# A nanobody against a DUF2829 domain-containing protein

The surface this nanobody covers is made mostly of loops, with a few strand and helix residues at its margins. It belongs to a DUF2829 domain-containing protein from Enterobacteriaceae, and it offers aromatic rings and prolines to pack against, along with exposed backbone for hydrogen bonding.

Target sequence: MNVSLVDILDKLQPGRRVPARRSAWHLPYIVFLERRGNDLIALNPVTEDSVTLSPESLLATDWEYC

Starting nanobody: AVQLQASGGGFVQPGGSLRLSCAASGFTGSYISLGWFRQAPGKEREFVSYITTRSGERYYADSVKGRFTISRDNSKNTVYLQMNSLRAEDTATYYCAKADFSNSDYNPKPDIYWGQGTQVTVSS

Predicted complex (target, then binder):
């Protein structure tokens, strides 16, 4: 099911992370999305380094849980 | 260089189970991070499952969720794919792979290091 980042954030409990991706991305590319206080952080699923999300991805509605 | 050896394929009836193994050599990290892909004849290679390095988070293609489980044994540098409730459409060559994920979504296609495949055939 395709959703926005706002939809994901609304359901994401603080301190929890979920694997997520845009439908437009090539598999297996994903990020972990984690809520830290008032921040939504994207993490590399292998290194756990921060991932920079493009403006296109921040505004996208083709996000899905993995 | 990391070398990936997949094994454990075979012939099984629908509803059956198989466990695939992927042993990595040349790996120097504390936690092994590998995944599985598969390719049926005449189809493109598709993602099956991946397990991450430190957190051990696992993710799956929708077509295998609830039936397949990825796991690892870091002491043996080995990743496993437990395949239950197998169906004819699971018939494919299964490949172990290491994906190199970017820290920016401007290039959302990871480089993939492939191991040799192991054949899984599900037929009555």
């Amino acid at each position: 099911m395709n959703v926005s980042l706002v939809d994901i954030l609304d359901k994401l409990q603080p301190g929890r992370r979920v694997p997520a991706r845009r439908s437009a991305w090539h598999l297996p590319y994903i990020v972990f999305l984690e809520r830290r206080g008032n921040d939504l952080i994207a993490l590399n699923p292998v290194t756990e380094d921060s991932v920079t999300l493009s403006p296109e991805s921040l505004l996208a509605t083709d996000w899905e849980y993995c | 260089a990391v070398q990936l050896q997949a094994s454990g394929g075979g012939f099984v009836q629908p509803g059956g189970s198989l466990r695939l193994s992927c042993a990595a050599s040349g790996f120097t990290g504390s936690y092994i991070s590998l995944g599985w892909f598969r390719q049926a004849p005449g189809k493109e290679r598709e993602f099956v499952s991946y397990i991450t390095t430190r957190s051990g988070e696992r993710y799956y293609a929708d077509s295998v969720k609830g039936r397949f489980t990825i796991s690892r044994d870091n002491s043996k540098n080995t990743v496993y794919l437990q395949m239950n409730s197998l169906r004819a459409e699971d018939t494919a060559t299964y490949y172990c792979a290491k994906a190199d994920f970017s820290n920016s979504d401007y290039n959302p296609k990871p480089d993939i290091y492939w191991g040799q495949g192991t054949q899984v055939t599900v037929s009555s």

All structures and outcomes here are computed, not measured, and real binding may differ. Numbering runs sequentially along each chain, not by an antibody scheme.

At the start, the binder's CDR3 lies across the target's W25–Y29 loop and reaches the segment from N44 to S57. Framework residues F37 and F47 rest against target P28, while CDR2 covers target I30, F32, P45 and V46. Each round alters the best design so far, called the baseline.

## Round 1: S33I

S33I is predicted to weaken binding. The CDR1 serine only grazes target V46, and with isoleucine the binder cannot be placed reliably. The site may have too little room for a larger, branched side chain. The starting design remains the baseline.

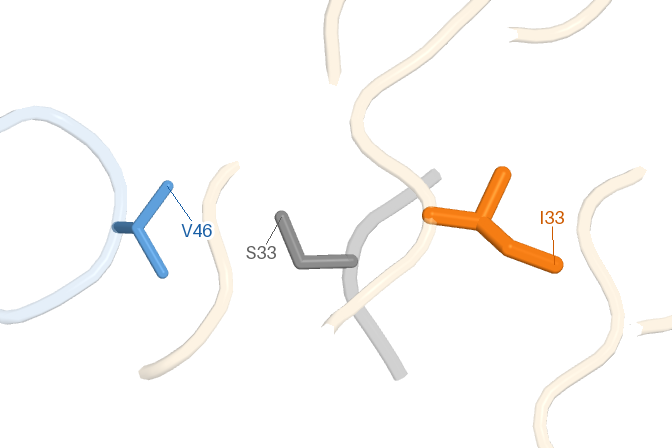
S33I beside target V46, with the old side chain in gray, the new one in orange and the target in blue. Throughout, dashed lines are the polar contacts of just the one model drawn; the discussion ignores those that don't recur across predictions.

## Round 2: S33D+S55T+A99G

Predicted binding weakens with S33D+S55T+A99G, and the changes are dropped. In the baseline, binder S33 (CDR1) and A99 (CDR3) lie lightly against target V46, and S55 (CDR2) hydrogen bonds through its backbone to target E48. The variant has no dependable bound structure. A charge beside nonpolar V46 could be costly, but the effects cannot be separated.

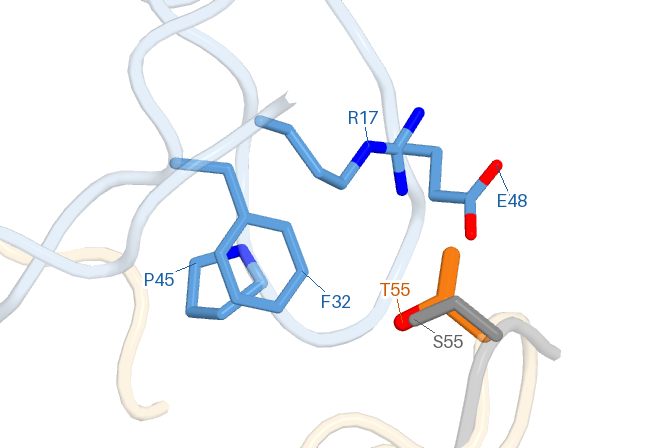
S55T near target R17, F32, P45 and E48, with the variant laid onto the baseline pose.

## Round 3: Y50F+E57Q+F101L

Y50F+E57Q+F101L is expected to weaken binding and is set aside. In CDR2, Y50 skims target V46 and E57 lies against target F32. In CDR3, F101 nestles among target P28, Y29, P45 and V46, bridging two loops. Leucine may fill that space less well, although the new contacts are uncertain and the CDR2 changes may contribute.

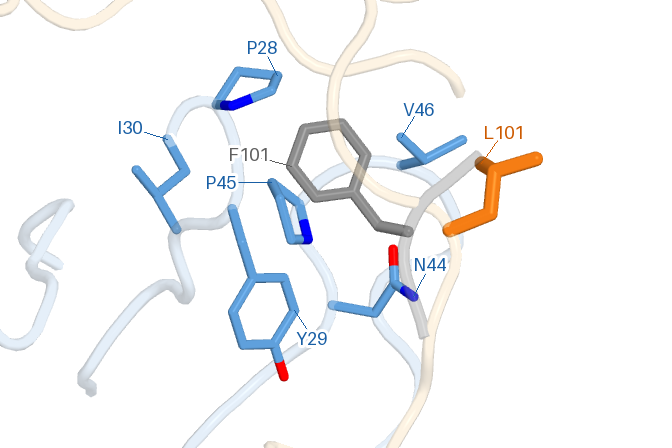
F101L among target P28, Y29, I30, N44, P45 and V46.

## Round 4: S102I

The single change S102I is predicted to weaken binding, so serine stays. This CDR3 residue hydrogen bonds to target Y29 through its backbone. Isoleucine could in principle do the same, yet the variant finds no convincing position on the target. Its branched side chain may disturb the loop's shape.

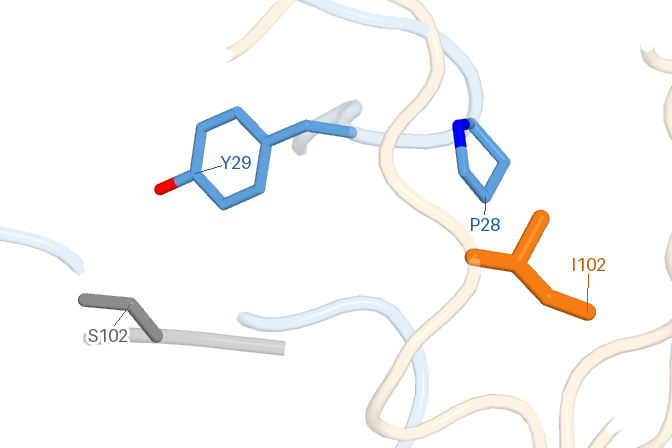
S102I beside target P28 and Y29, with the variant superimposed on the baseline pose.

## Round 5: N103L+P110F+I112M

Together, the CDR3 changes N103L+P110F+I112M weaken modelled binding and are not kept. Binder N103 hydrogen bonds to target N44, P110 rests on target P28 and Y29, and I112 just reaches P28. Leucine cannot form the side-chain bond, and losing proline may loosen the loop, but the variant's structure is too uncertain to support either explanation.

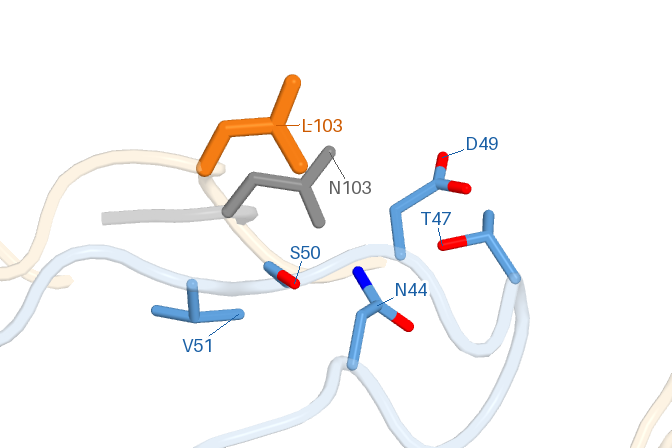
N103L near target N44, T47, D49, S50 and V51.

## Round 6: F101V+N103T+P110R

F101V+N103T+P110R is predicted to weaken binding, leaving the baseline in place. Binder F101 and P110 both press against target P28 and Y29, while N103 bonds to target N44. No reliable complex emerges for the variant. Valine and threonine may be too short, and arginine may bring unwelcome charge to a ring-lined surface.

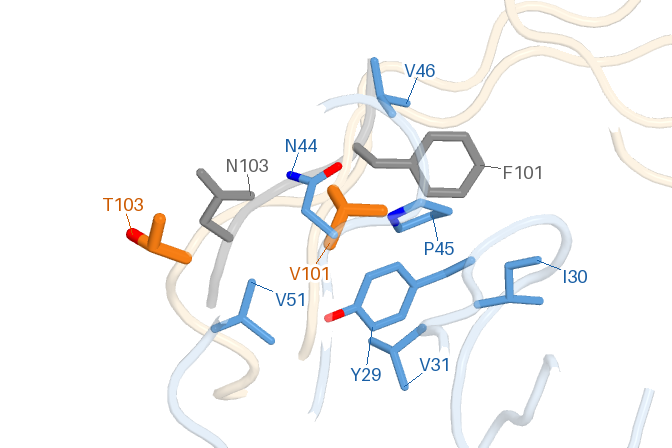
F101V+N103T with target Y29, I30, N44, P45, V46 and V51.

## Round 7: P108L

With P108L, binding is expected to weaken, and proline is retained. This CDR3 residue sits against target W25 and Y29, a common pairing of proline with aromatic rings. The leucine variant has no well-defined binding position, suggesting that ring shape or backbone rigidity matters beyond hydrophobicity.

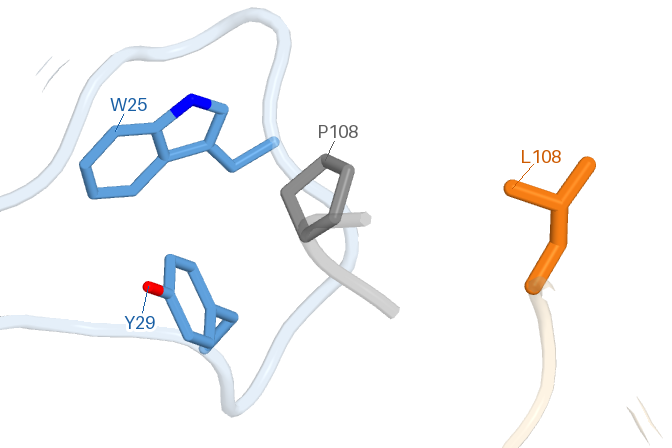
P108L beside target W25 and Y29, with the variant laid onto the baseline pose.

## Round 8: E57F

E57F is predicted to strengthen binding greatly. The CDR2 glutamate lies against target F32 alone, whereas phenylalanine also reaches P19 and I30. These target residues form a nonpolar patch, which probably suits an aromatic ring much better than a carboxylate.

Other contacts appear too. Binder T52 meets target V46, binder R54 hydrogen bonds to the backbone of target T47, and the backbones of binder P108 and target H26 pair up. The E57F variant becomes the baseline.

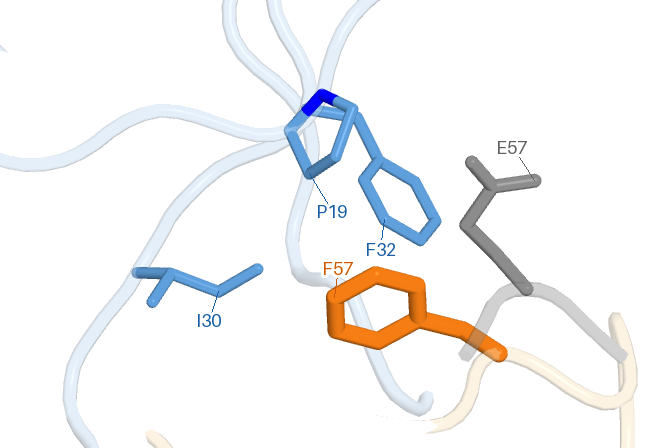
E57F with target P19, I30 and F32.

## Round 9: S55K+F101Y+D105L

Predicted binding weakens sharply with S55K+F101Y+D105L, which is discarded. Binder S55 now only brushes the target, but F101 bridges its loops, and D105 in CDR3 hydrogen bonds to target T52, S54 and S57. The variant cannot be placed with confidence. Tyrosine's hydroxyl may crowd the phenylalanine site, and leucine cannot make aspartate's side-chain bonds, though neither change is isolated.

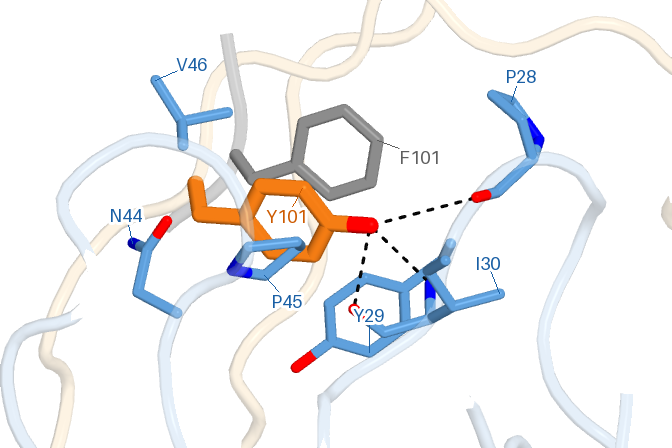
F101Y among target P28, Y29, I30, N44, P45 and V46.

## Round 10: F101L

On its own, F101L is predicted to weaken binding greatly. Leucine preserves the backbone bond to target N44 and still meets P28, Y29 and V46, but it loses P45. Binder Y106 also leaves target S54, and the bond from binder P108 to target H26 disappears. The full ring seems both to fill its site and to steady CDR3, and F101 stays.

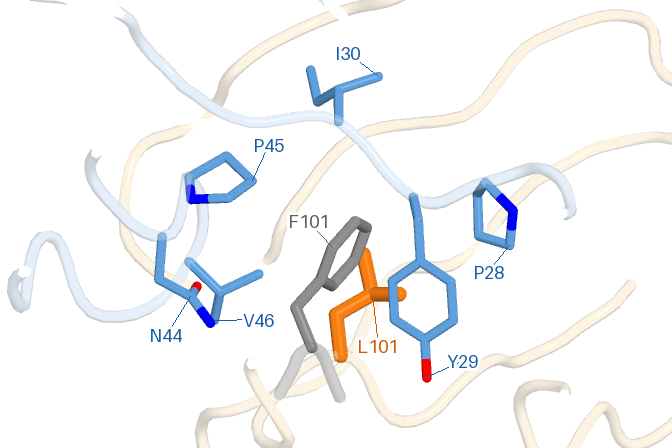
F101L with target P28, Y29, I30, N44, P45 and V46.

## Round 11: S55W+N103M+D105L

S55W+N103M+D105L is expected to weaken binding considerably and is not carried forward. The changes remove the polar side chains that bond to target N44, S54 and S57, and add a bulky ring near target F32, P45 and E48. Either lost bonds or crowding could be responsible, and no trustworthy structure distinguishes them.

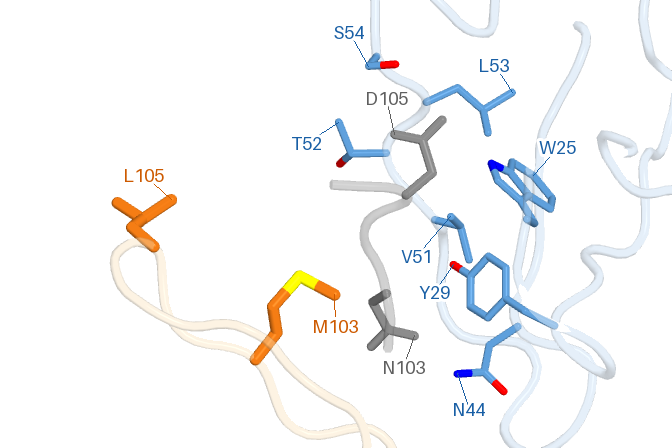
N103M+D105L near target W25, Y29, N44 and V51–S54, with the variant superimposed on the baseline pose.

## Round 12: Y31V

Y31V weakens predicted binding, so the baseline keeps its tyrosine. This CDR1 ring leans on target V46, whereas the shorter valine makes no lasting contact, probably for lack of reach. CDR2 contacts also shift: binder T52 trades target V46 for P45, and binder T53 picks up V46. Binder Y59 gains a bond to the backbone of target P28 but leaves L27 and C66.

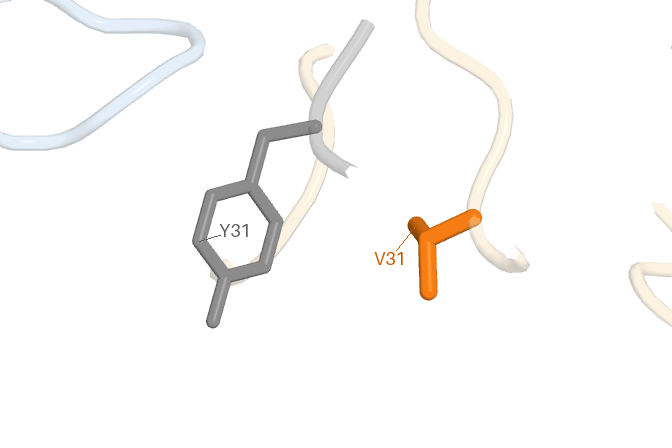
Y31V, with the old binder laid onto the new pose and no target residue close enough to draw.

## Round 13: F57M+S102N+K109Q

F57M+S102N+K109Q is predicted to weaken binding greatly and is dropped. In CDR3, N102 keeps the backbone bond to target Y29, and Q109 still lies against target H26. Binder M57 holds target P19 and F32 but loses I30, and binder Y59 loses target L27. Poorer coverage of the nonpolar patch is a plausible cause, though the CDR3 changes may share the cost.

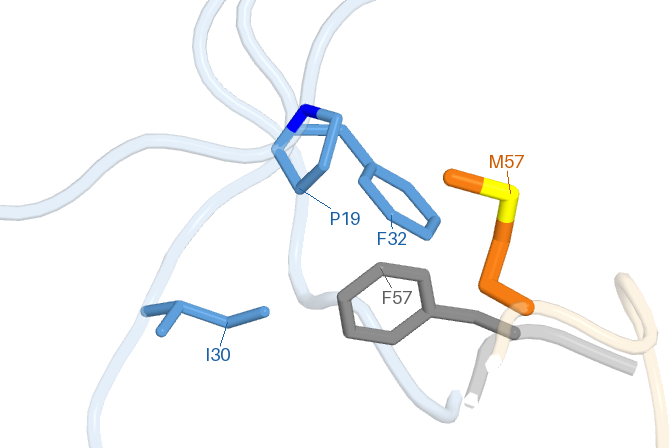
F57M beside target P19, I30 and F32.

## Round 14: N103K

Binding is expected to weaken with N103K, and asparagine is retained. Lysine maintains the backbone pairing with target T52 but loses the hydrogen bond to target N44. The bonds from binder S102 to target Y29 and from binder P108 to target H26 also go. The short amide may help hold CDR3 in register.

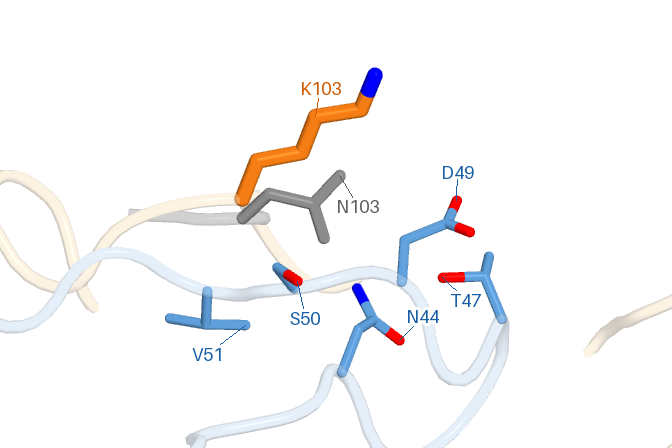
N103K near target N44, T47, D49, S50 and V51.

## Round 15: S55M+P108D+K109L

S55M+P108D+K109L greatly weakens modelled binding, and the baseline stands. Binder S55 makes little contact, but P108 and K109 together cover target W25, H26 and Y29. The variant's placement is unresolved. A charged aspartate may be a poor substitute for proline against these rings, although the other changes could matter too.

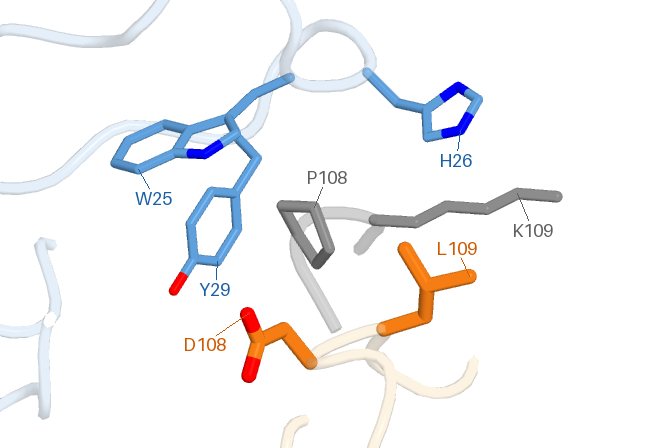
P108D+K109L beside target W25, H26 and Y29, with the variant laid onto the baseline pose.

## Round 16: P108L

P108L, now in a binder carrying F57, is predicted to weaken binding severely. Here proline bonds through its backbone to target H26 as well as resting on W25 and Y29. As in round 7, leucine gives no reliable complex, which supports a need for proline's particular geometry. P108 stays.

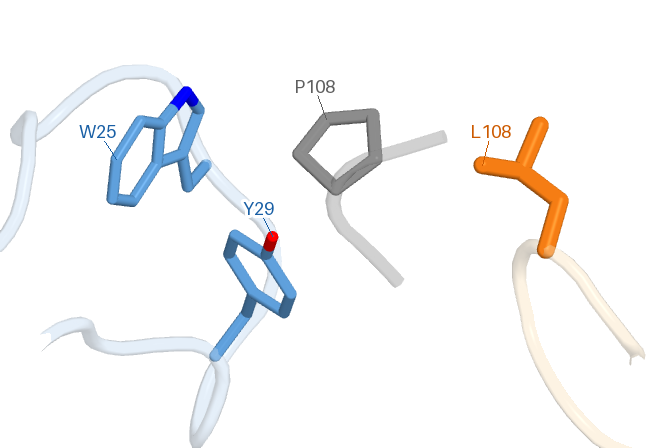
P108L near target W25 and Y29, with the variant superimposed on the baseline pose.

## Round 17: T52F+F57Q+P110V

With T52F+F57Q+P110V, predicted binding is much weaker, and none of the changes is kept. In the baseline, binder T52 touches target V46, F57 covers the nonpolar patch, and P110 meets target P28 and Y29. The new contacts cannot be assigned. Polar glutamine probably suits the patch poorly, so this round says little about phenylalanine at binder position 52.

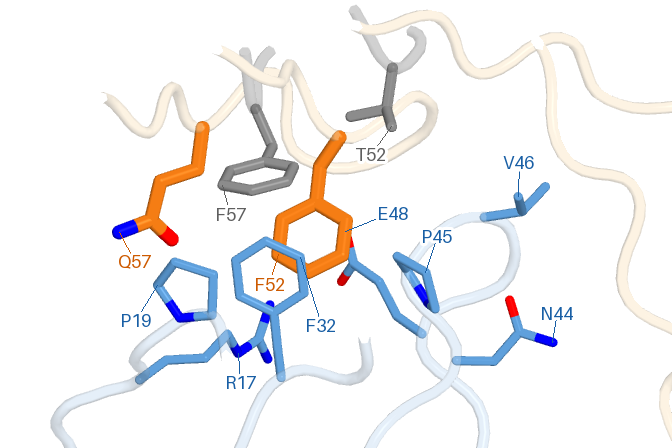
T52F+F57Q with target P19, F32, N44, P45, V46 and E48.

## Round 18: T52Y+T53G+K109Y

T52Y+T53G+K109Y is predicted to strengthen binding greatly and becomes the baseline. Where binder T52 touches target V46, Y52 lies against target I30 and P45 and hydrogen bonds to the backbone of P28. Binder T53 has no stable contact, and G53 only grazes target P45 and V46. Binder Y109 meets target H26, as lysine does.

Binder S55, F57 and A99 gain contacts with target F32, C66 and P28, respectively. Binder R54 loses its bond to target T47 and its packing against E48, and binder Y59 loses its packing against target P28. Y52 may supply both a ring and a well-placed hydroxyl, with glycine making room, but the gain belongs to the combination.

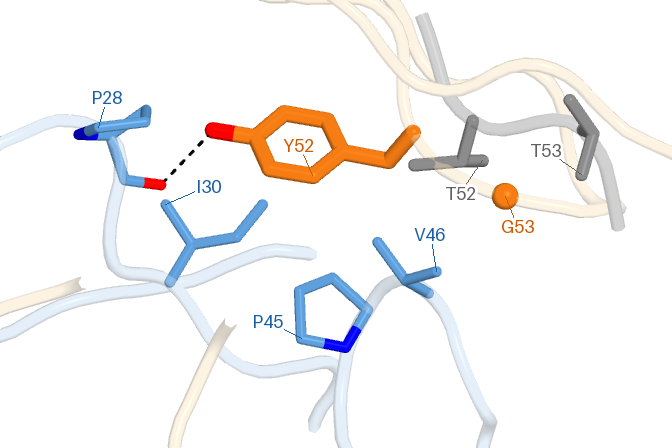
T52Y+T53G among target P28, I30, P45 and V46.

## Round 19: D105R

D105R leaves predicted binding about the same and is not adopted. Aspartate lies against target W25, L53 and S54 and hydrogen bonds to T52, S54 and S57, whereas arginine merely brushes target T52. Binder S102 and N103 lose their hydrogen bonds too, while binder Y52 gains packing against target P28. The contacts do not explain why these losses cost so little.

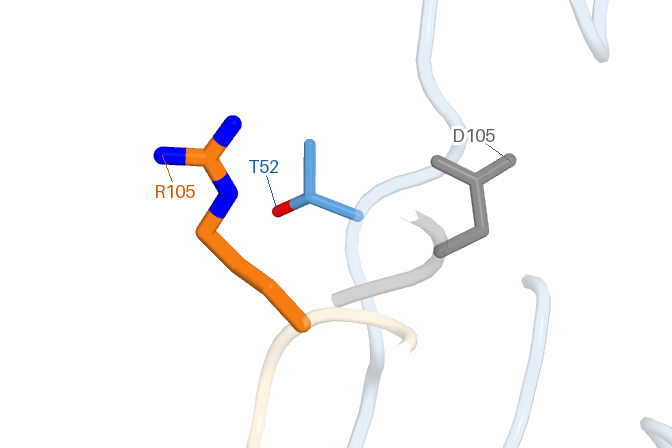
D105R beside target T52, with the old binder laid onto the new pose.

## The resulting design

The best design is that of round 18, carrying T52Y+T53G+E57F+K109Y. It is predicted to bind far more strongly than the start. Its interface is modelled with confidence and includes a salt bridge from binder R54 to target E48.

Final nanobody: AVQLQASGGGFVQPGGSLRLSCAASGFTGSYISLGWFRQAPGKEREFVSYIYGRSGFRYYADSVKGRFTISRDNSKNTVYLQMNSLRAEDTATYYCAKADFSNSDYNPYPDIYWGQGTQVTVSS

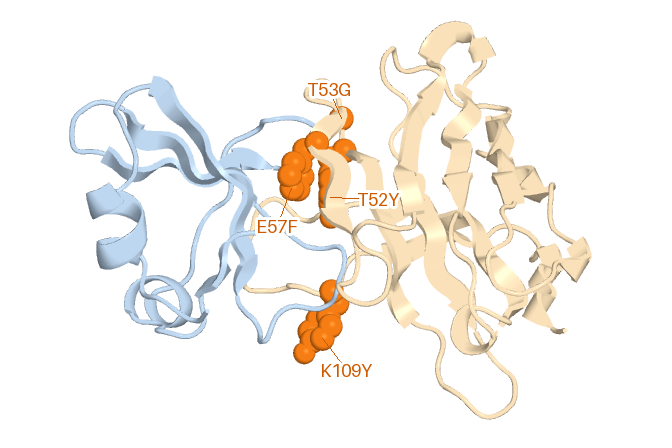
The whole final complex, with the target in pale blue, the binder in pale orange and side chains that differ from the start as orange spheres.

## What this target wants from a binder

The predictions favor aromatic CDR2 side chains over the target's nonpolar patch. Phenylalanine at binder position 57 covers target P19, I30 and F32 and is much preferred to glutamate. Tyrosine at binder position 52, favored in company with G53 and Y109, adds packing and a bond to the backbone of target P28. In CDR1, the preference is for tyrosine at 31 and a small serine at 33, both beside target V46.

In CDR3, the predictions favor keeping F101 between the target's loops, serine at 102, the N103 amide against target N44, and P108 against target W25 and Y29. The changes to avoid are leucine at 101 or 108, isoleucine at 33 or 102, valine at 31 and lysine at 103. Binder D105 looks well connected yet tolerates arginine, so contacts alone do not establish importance. Overall, the modelled surface favors rings matched to its nonpolar patches and a CDR3 that keeps its shape, and hydrophobic bulk alone is not enough.